The target was the DUF1127 domain-containing protein from Paracoccaceae.

Target sequence: MHAAALSGPARSRTTTAANNTNHGLLLRVRAYFAGRRVERRTLEELGMTTNRELADLGLSRYDVPRIAALAGRQAAEKFLSA

Starting antibody Fv: VH: QVQLQESGPGLVKPSETLSLTCTVSGFSDSNYADHWVRQAPGKGLEWLGVIWPNGIALYNTPFTSRLTISVDTSKNQFSLKLSSVTAADTAVYYCAREYLGGLIHWGQGTLVTVSS VL: EIVLTQSPDFQSVTPKEKVTITCRASQSIEDLLHWYQQKPDQSPKLLIKHASDRVSGIPSRFSGSGSGTDFTLTINSLEAEDAATYYCQQLFSSPRTFGQGTKLEIK

Predicted starting complex, target first:
């Protein structure tokens, strides 16, 4: 069992801090929805995961909403910093 | 064999930032979570937080405003920064890797003393 | 936050005797409890996962039981090297709190 939001592809890239790039409104809207998609997927995946399996990942059931939100935000930021 | 080693200054002045790095070697799986745990002299264990390889971290509630855990997977390292330290932050700091549902791999611990 | 209360805080015991340490949770944590051993000047060592699952390499004299709120670590025939402080840790809810510890000494 894996939580995809907690595992990244094996890459040498560090998380990129937003480099203060000006982005168009349309691009920011698309990033928002990309982030919401990841958040929803994470909630679904971890919602099907037992409390023991969550604990084995380092999580609790009560962390799931926060983890999903953080994963969504990470995805939106990644979308913008191509 | 898996080894974890804490490194960083053993003495930090009050109000400054405590900074530690844990270097992991001998581990080849990508499914793990990395933790920081501390132990004040003569006291019990206190969980500080966890970070996953993708950089997402969770922190123990009293530390959410002062604690940052970060990871550099290309160097097999994860780090702790605790700002605005006081004497209450004097402790042995342990890094540990959670794998297969347990904190199986621990560093040896490093004493950090907060003193003027 | 879930509080884990261990009993006793300290126990001086004779070698070869059976030792029982308890850990009580402030609410049900199912079986999501781990036991650790910490010898003086050493890092903690995981003994038991999920209340009763002994980790590979841990001597069979160590066993764990319990679920819900009441948990027990048993050492059936205490040996000198078992002198240490023992901690329970719950994994049901963040923060992953530890009990206050039980120190065992050998007479």
């Amino acid at each position: 069992m894996h939580a995809a939001a907690l595992s990244g592809p094996a890459r040498s890239r560090t998380t990129t801090a937003a480099n203060n790039t000006n982005h168009g409104l349309l691009l920011r809207v698309r990033a928002y929805f990309a982030g919401r998609r990841v958040e929803r997927r994470t909630l679904e995946e971890l919602g099907m995961t037992t409390n023991r399996e969550l604990a084995d990942l380092g999580l609790s059931r009560y962390d799931v909403p926060r983890i999903a939100a953080l994963a969504g935000r990470q995805a939106a930021e990644k979308f913008l910093s191509a | 064999q898996v080894q974890l080693q804490e490194s960083g200054p053993g003495l930090v002045k009050p109000s400054e930032t405590l900074s530690l790095t844990c270097t992991v070697s001998g581990f080849s799986d990508s499914n793990y979570a990395d933790h920081w745990v501390r132990q004040a002299p003569g006291k019990g264990l206190e969980w500080l937080g966890v970070i996953w390889p993708n950089g997402i971290a969770l922190y123990n509630t009293p530390f959410t405003s002062r604690l940052t855990i970060s990871v550099d997977t290309s160097k097999n390292q994860f780090s702790l920064k605790l700002s605005s330290v006081t004497a209450a932050d004097t402790a042995v700091y342990y890094c540990a890797r959670e794998y297969l549902g347990g904190l199986i791999h621990w560093g040896q611990g490093t004493l950090v003393t907060v003193s003027s | 936050e879930i509080v884990l209360t261990q009993s006793p805080d300290f126990q001086s015991v004779t070698p070869k005797e059976k030792v029982t340490i308890t850990c009580r949770a402030s609410q049900s944590i199912e079986d999501l409890l781990h036991w650790y051993q910490q010898k003086p000047d050493q890092s903690p060592k995981l003994l038991i996962k999920h209340a009763s699952d002994r980790v590979s390499g841990i001597p069979s004299r160590f066993s764990g039981s319990g679920s819900g709120t009441d948990f027990t670590l048993t050492i059936n025939s205490l040996e000198a090297e078992d002198a240490a402080t023992y901690y329970c840790q719950q994994l049901f809810s963040s923060p992953r709190t530890f009990g206050q510890g039980t120190k065992l000494e050998i007479k």

All structures and binding outcomes reported here were computed, and none was measured.

## Design 1

H:N31F/H:L58W scored below the starting antibody, which remained the template. (H: and L: mark the heavy and light chains, target residues have no prefix, and each chain is numbered sequentially.) In CDR-H1, H:F31 traded a hydrogen bond to target H2 for packing against A3, L6, S7 and L57. In CDR-H2, H:W58 kept the leucine's contacts with D63, R66 and I67 and added L70. The extra packing apparently did not offset the lost bond or added bulk.

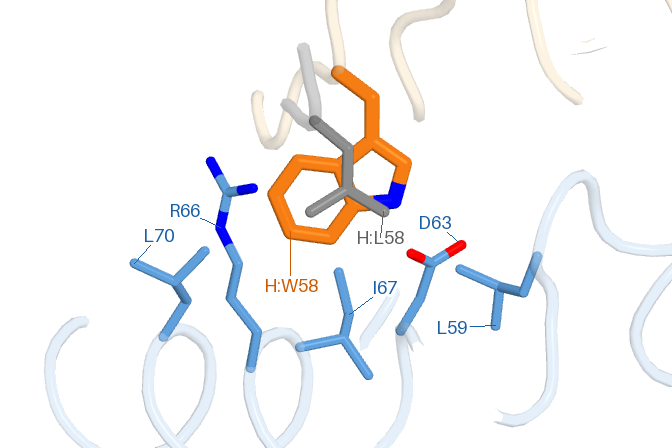
H:L58W is shown with the old side chain gray, the new one orange, and target residues D63, R66, I67 and L70 blue. Here and below, any dashes link polar atoms that lie close in one sampled model; the discussion ignores those that don't recur across predictions.

## Design 2

With L:F92I/L:S94W, predicted affinity fell sharply. In the template's CDR-L3, L:F92 lay against Y62 and L:S94 hydrogen-bonded to D63. The variant could not be placed reliably on the target, so crowding by the large tryptophan was only a possible explanation.

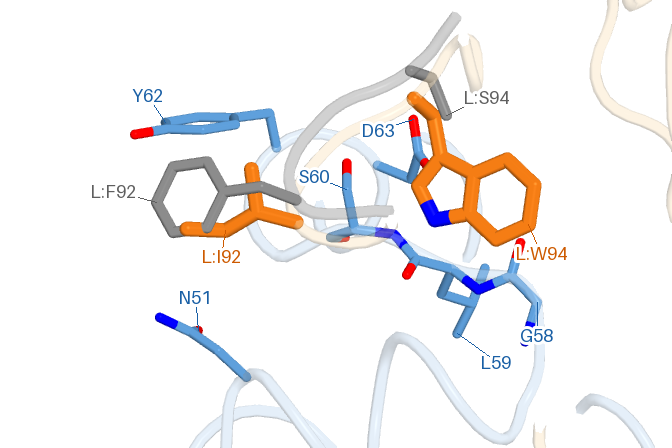
L:F92I/L:S94W is overlaid on the template's pose near S60, Y62 and D63.

## Design 3

H:N54S/L:H50Y was computed to be favorable and became the template. In CDR-H2, H:S54 preserved the asparagine's contacts with A5, L6 and Q74 and added a hydrogen bond between its backbone and that of L6. In CDR-L2, L:Y50 kept the histidine's contacts with R52 and D56 while also reaching A55 and bonding to the D56 backbone. Elsewhere, L:R96 gained a bond to the G58 backbone and L:L32 lost contact with A55. The compact serine and the longer tyrosine could each have improved the fit.

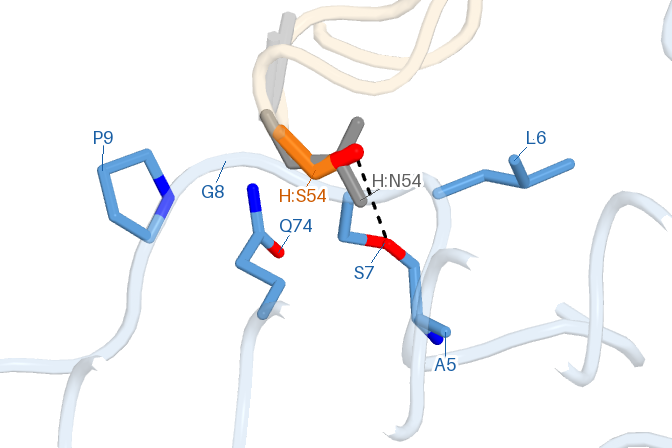
H:N54S is shown with A5, L6, S7 and Q74.

## Design 4

Computed binding went down steeply with H:S54I/H:L100Y. H:I54 lost the serine's interactions with A5 and L6, retaining only the backbone bond to Q74, and H:W52 also lost contact with L6. In CDR-H3, H:Y100 merely grazed D56, as the leucine had. The bulky, nonpolar isoleucine was therefore the likelier cause.

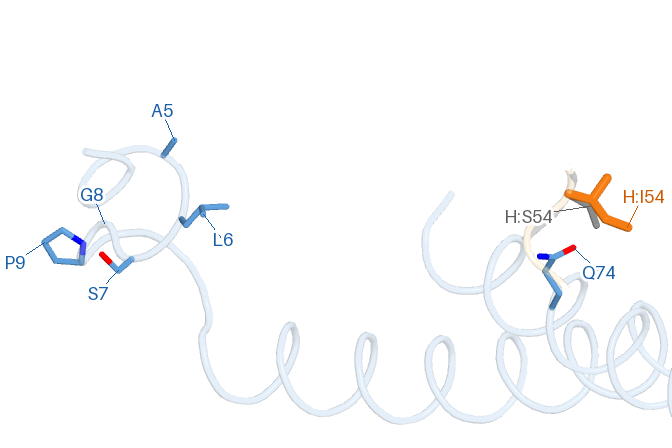
H:S54I is shown beside A5, L6, S7 and Q74.

## Design 5

H:I56T/H:G101K was computed to be unfavorable. In CDR-H2, H:T56 exchanged packing against the helical residues L70 and A71 for hydrogen bonds to Q74 and the A5 backbone. In CDR-H3, H:K101 lost the glycine's backbone bond to D56 and rested against that residue without forming a salt bridge. The bonds from H:S54 to Q74 and from L:R96 to G58 also disappeared. The new polar contacts seemingly could not repay these losses.

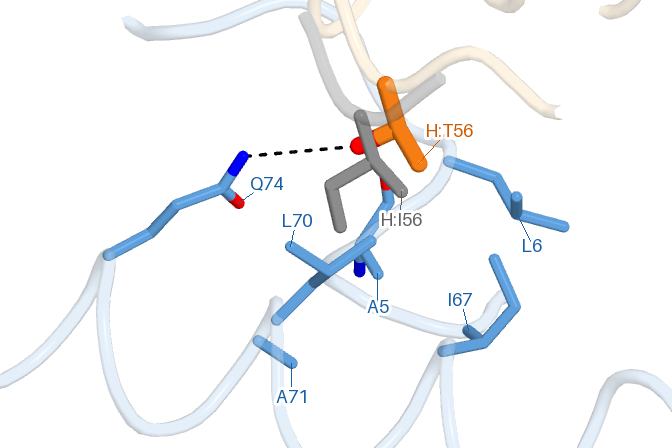
H:I56T is shown among A5, L70, A71 and Q74.

## Design 6

L:E30R/L:L91E scored far below the template. Previously, L:E30 in CDR-L1 had hydrogen-bonded to N51, and L:L91 in CDR-L3 had touched A55. No dependable binding arrangement emerged for the variant. Repulsion was plausible, since the swaps would put a positive charge near R52 and a negative one near D56.

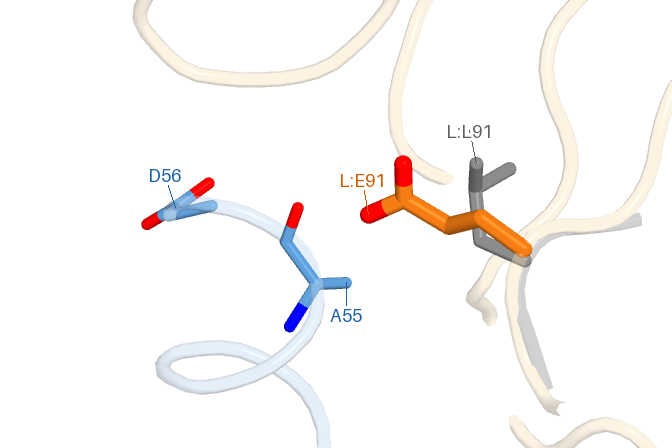
L:L91E is superimposed on the template's pose beside A55 and D56.

## Design 7

L:L32Y/L:F92I left predicted affinity about the same and was not kept. In CDR-L1, L:Y32 added contact with A55 and a bond to the R52 backbone, while L:I92 traded packing against Y62 for a backbone bond to S60. These gains may have been cancelled by the loss of polar links from L:E30 to N51, L:Y50 to the D56 backbone and L:D53 to R52. The tolerance of L:F92I here pointed to L:S94W as the main liability in design 2.

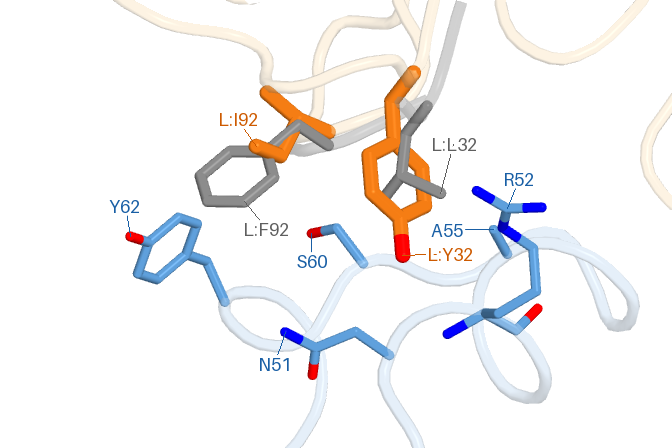
L:L32Y/L:F92I is shown with N51, R52, A55, S60 and Y62.

## Design 8

Predicted affinity rose with H:E98Q/H:L100K, and both CDR-H3 swaps were carried forward. H:E98 had only brushed A55 and G58, whereas H:Q98 hydrogen-bonded to the backbones of A55 and D56. An amide can donate hydrogen bonds to carbonyls and a carboxylate cannot, which may explain the gain. H:K100 remained at the fringe of D56, although both swaps made the loop's charge more complementary to it. H:W52 also picked up contact with L57, and H:I56 with L6.

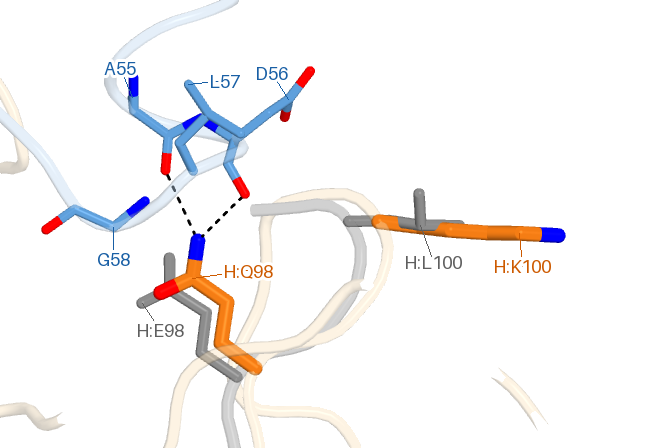
H:E98Q/H:L100K is shown beside A55, D56, L57 and G58.

## Design 9

L:Y50H/L:L91V scored about level with the template, which was retained. Restoring histidine removed the contact with A55 and the bond to the D56 backbone, while L:S94 lost a backbone bond to S60. L:V91 settled against A55, possibly compensating.

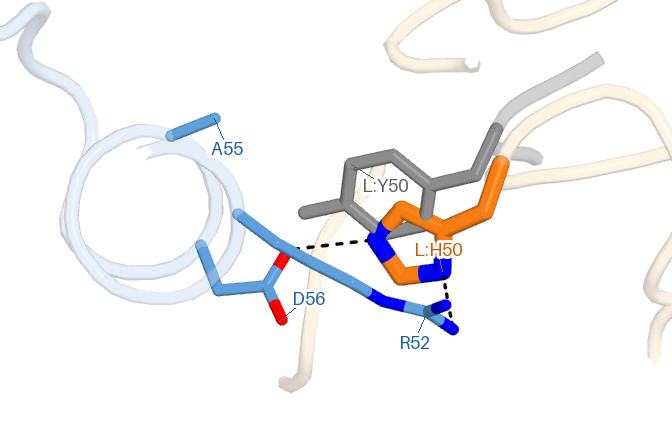
L:Y50H is shown with R52, A55 and D56.

## Design 10

With L:L91V/L:F92G, computed binding went up, giving a new template. L:V91, like the leucine, made only glancing contact with A55, L59 and S60, and L:G92 gave up the aromatic packing against Y62. The contacts of H:W52 with L57, H:I56 with L6 and L:S94 with S60 were also lost. The contacts thus did not explain the gain, though glycine may have let CDR-L3 relax.

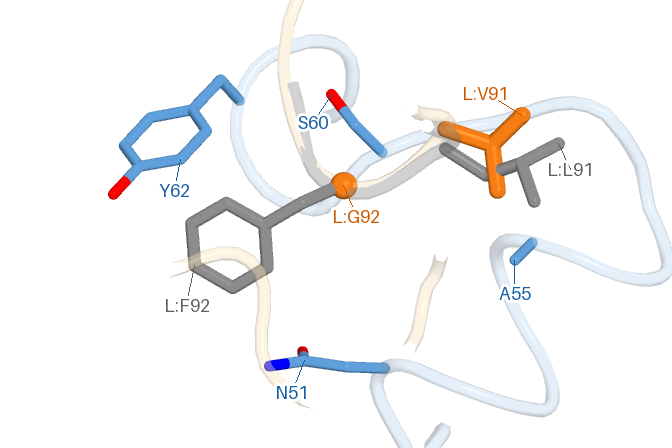
L:L91V/L:F92G is shown near N51, A55, S60 and Y62.

## Design 11

H:S54G/L:S94M was computed to be strongly unfavorable. H:G54 kept its backbone bonds to L6 and Q74 but lost the serine's side-chain bonds to the A5 and L6 backbones, along with packing against L6. L:M94 touched D63 without hydrogen-bonding to it, and L:S93 lost contact with Y62. Each swap removed a bonded hydroxyl, which probably outweighed new contacts elsewhere with S7, R52 and A55.

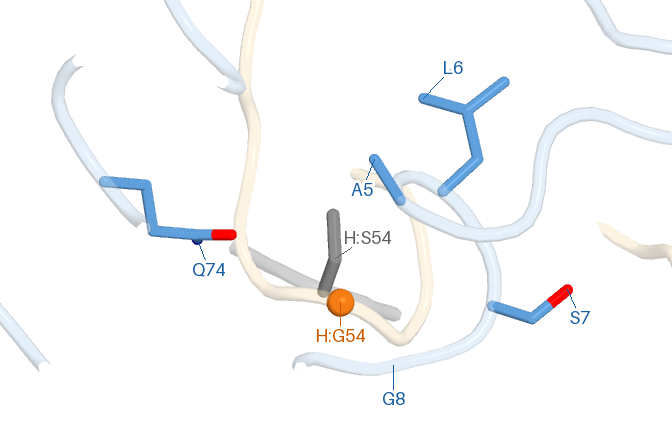
H:S54G is shown with A5, L6, S7 and Q74.

## Design 12

Computed binding was essentially unchanged by L:E30T/L:D31Y, and the template stood. L:T30 lost the bond to N51, L:Y31 replaced a salt bridge to R52 with packing, and L:L32 disengaged from both target residues. An aromatic ring against arginine may have compensated, or this CDR-L1 patch may have contributed little.

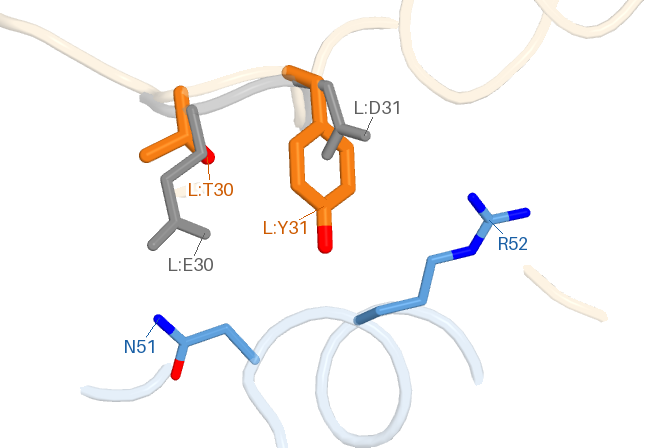
L:E30T/L:D31Y is shown beside N51 and R52.

## Design 13

Predicted affinity fell with H:W52M/L:D31E. In CDR-H2, H:W52 had contacted L6, G58, L59 and I67 and hydrogen-bonded to the L57 backbone. Methionine reached only L59, and nearby H:S54 lost interactions with A5 and L6. Because L:E31 preserved the salt bridge to R52, removal of the broad indole ring was the more probable cause.

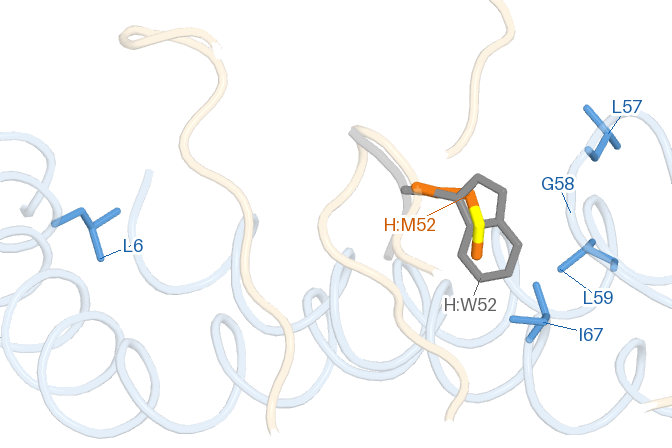
H:W52M is shown among L6, L57, G58, L59 and I67.

## Design 14

The double reversion H:K100L/L:Y50H was computed to be roughly neutral and was not adopted. H:L100 made no persistent contact, and the lysine had made little. L:H50 again lost A55 and the D56 backbone bond, while L:L32, L:V91 and L:R96 engaged A55. This suggested that H:N54S and H:E98Q mattered more than their partners in designs 3 and 8, although neither was tested alone.

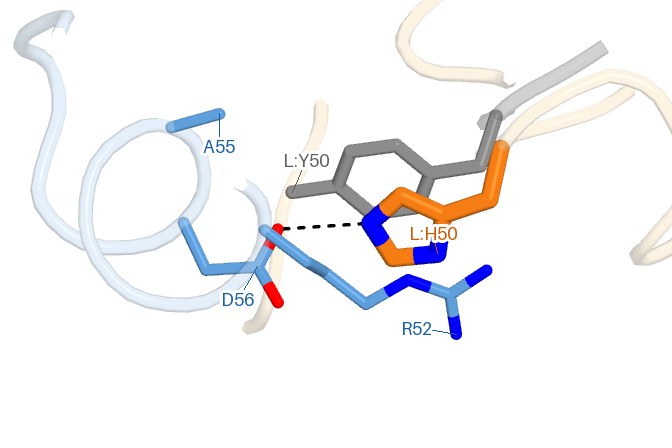
L:Y50H is shown next to R52, A55 and D56.

## Design 15

H:S54T/L:Y50R scored on a par with the template and did not replace it. H:T54 kept bonds to A5 and Q74 and packed against A5 and L6, though it no longer bonded to L6. L:R50 formed a salt bridge with D56 but sat close to the like-charged R52, which lost its salt bridge to L:D53. These electrostatic effects may have cancelled.

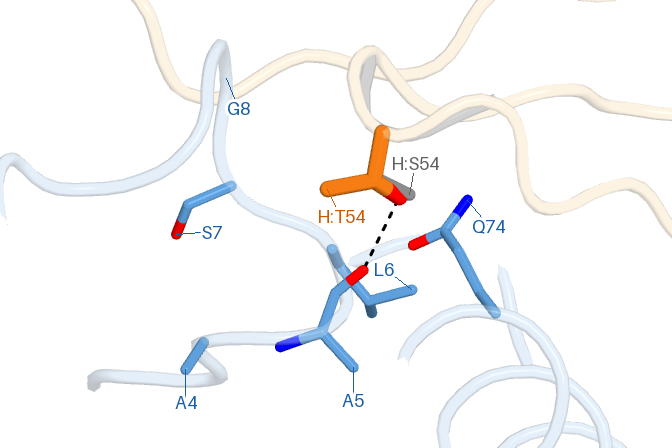
H:S54T is shown with A4, A5, L6 and Q74.

## Design 16

Computed binding went down with L:Y50H/L:R96P. L:H50 hydrogen-bonded to R52 and D56 but no longer packed against A55 or D56. In CDR-L3, L:R96 had lain against G58 and bonded to its backbone, whereas proline made no lasting contact. Since L:Y50H had been tolerated in designs 9 and 14, the proline was probably responsible.

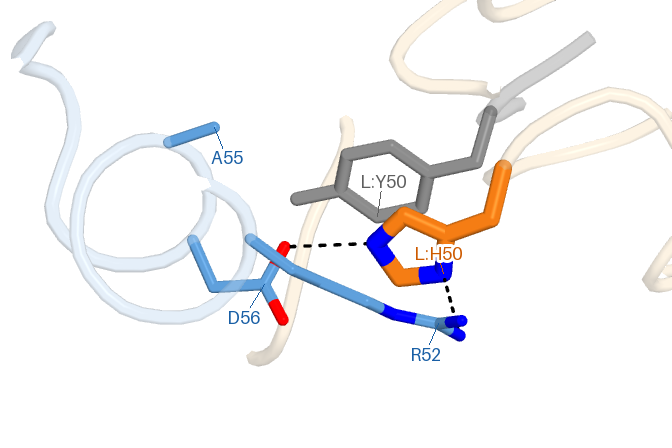
L:Y50H is shown near R52, A55 and D56.

## Overall outcome

Design 10 was the best, scoring far above the starting antibody with a confidently predicted interface. It carried H:N54S/H:E98Q/H:L100K and L:H50Y/L:L91V/L:F92G.

Final sequence: VH: QVQLQESGPGLVKPSETLSLTCTVSGFSDSNYADHWVRQAPGKGLEWLGVIWPSGIALYNTPFTSRLTISVDTSKNQFSLKLSSVTAADTAVYYCARQYKGGLIHWGQGTLVTVSS VL: EIVLTQSPDFQSVTPKEKVTITCRASQSIEDLLHWYQQKPDQSPKLLIKYASDRVSGIPSRFSGSGSGTDFTLTINSLEAEDAATYYCQQVGSSPRTFGQGTKLEIK

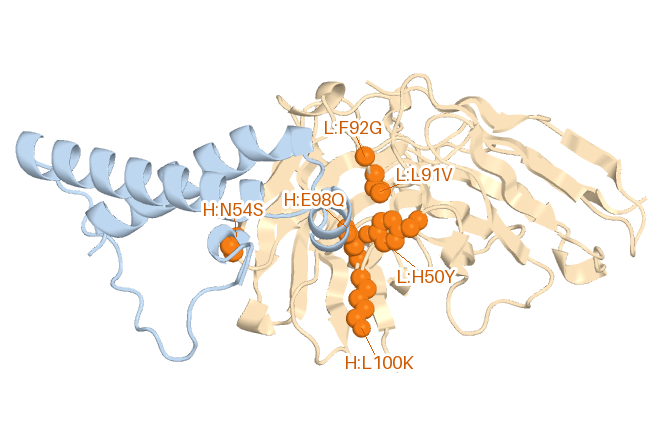
The final complex is shown with the target pale blue, the binder pale orange, and the side chains that differ from the start as orange spheres.

As inferred from these paired swaps, the predictions favored a hydrophobic CDR-H2 surface, with tryptophan at H:52 against L6, L59 and I67, and aliphatic residues at H:56 and H:58 along the helix from D63 to A71. Around it, they favored hydrogen-bond donors aimed at the target's backbone: serine or threonine at H:54 beside A5 and L6, glutamine at H:98 for A55 and D56, and arginine at L:96 for G58. Serine at L:94 suited D63, glycine at H:101 suited D56, and the smaller valine and glycine pair was preferred at L:91 and L:92. The positions facing N51 and R52 were more permissive, with L:50 accepting tyrosine, histidine or arginine.

The predictions disfavored designs that removed the H:54 or L:94 hydroxyl, replaced H:W52 or L:R96, or paired a polar H:56 with lysine at H:101. They also disfavored aromatic bulk at H:31 and H:58 together, and arginine at L:30 combined with an acid at L:91.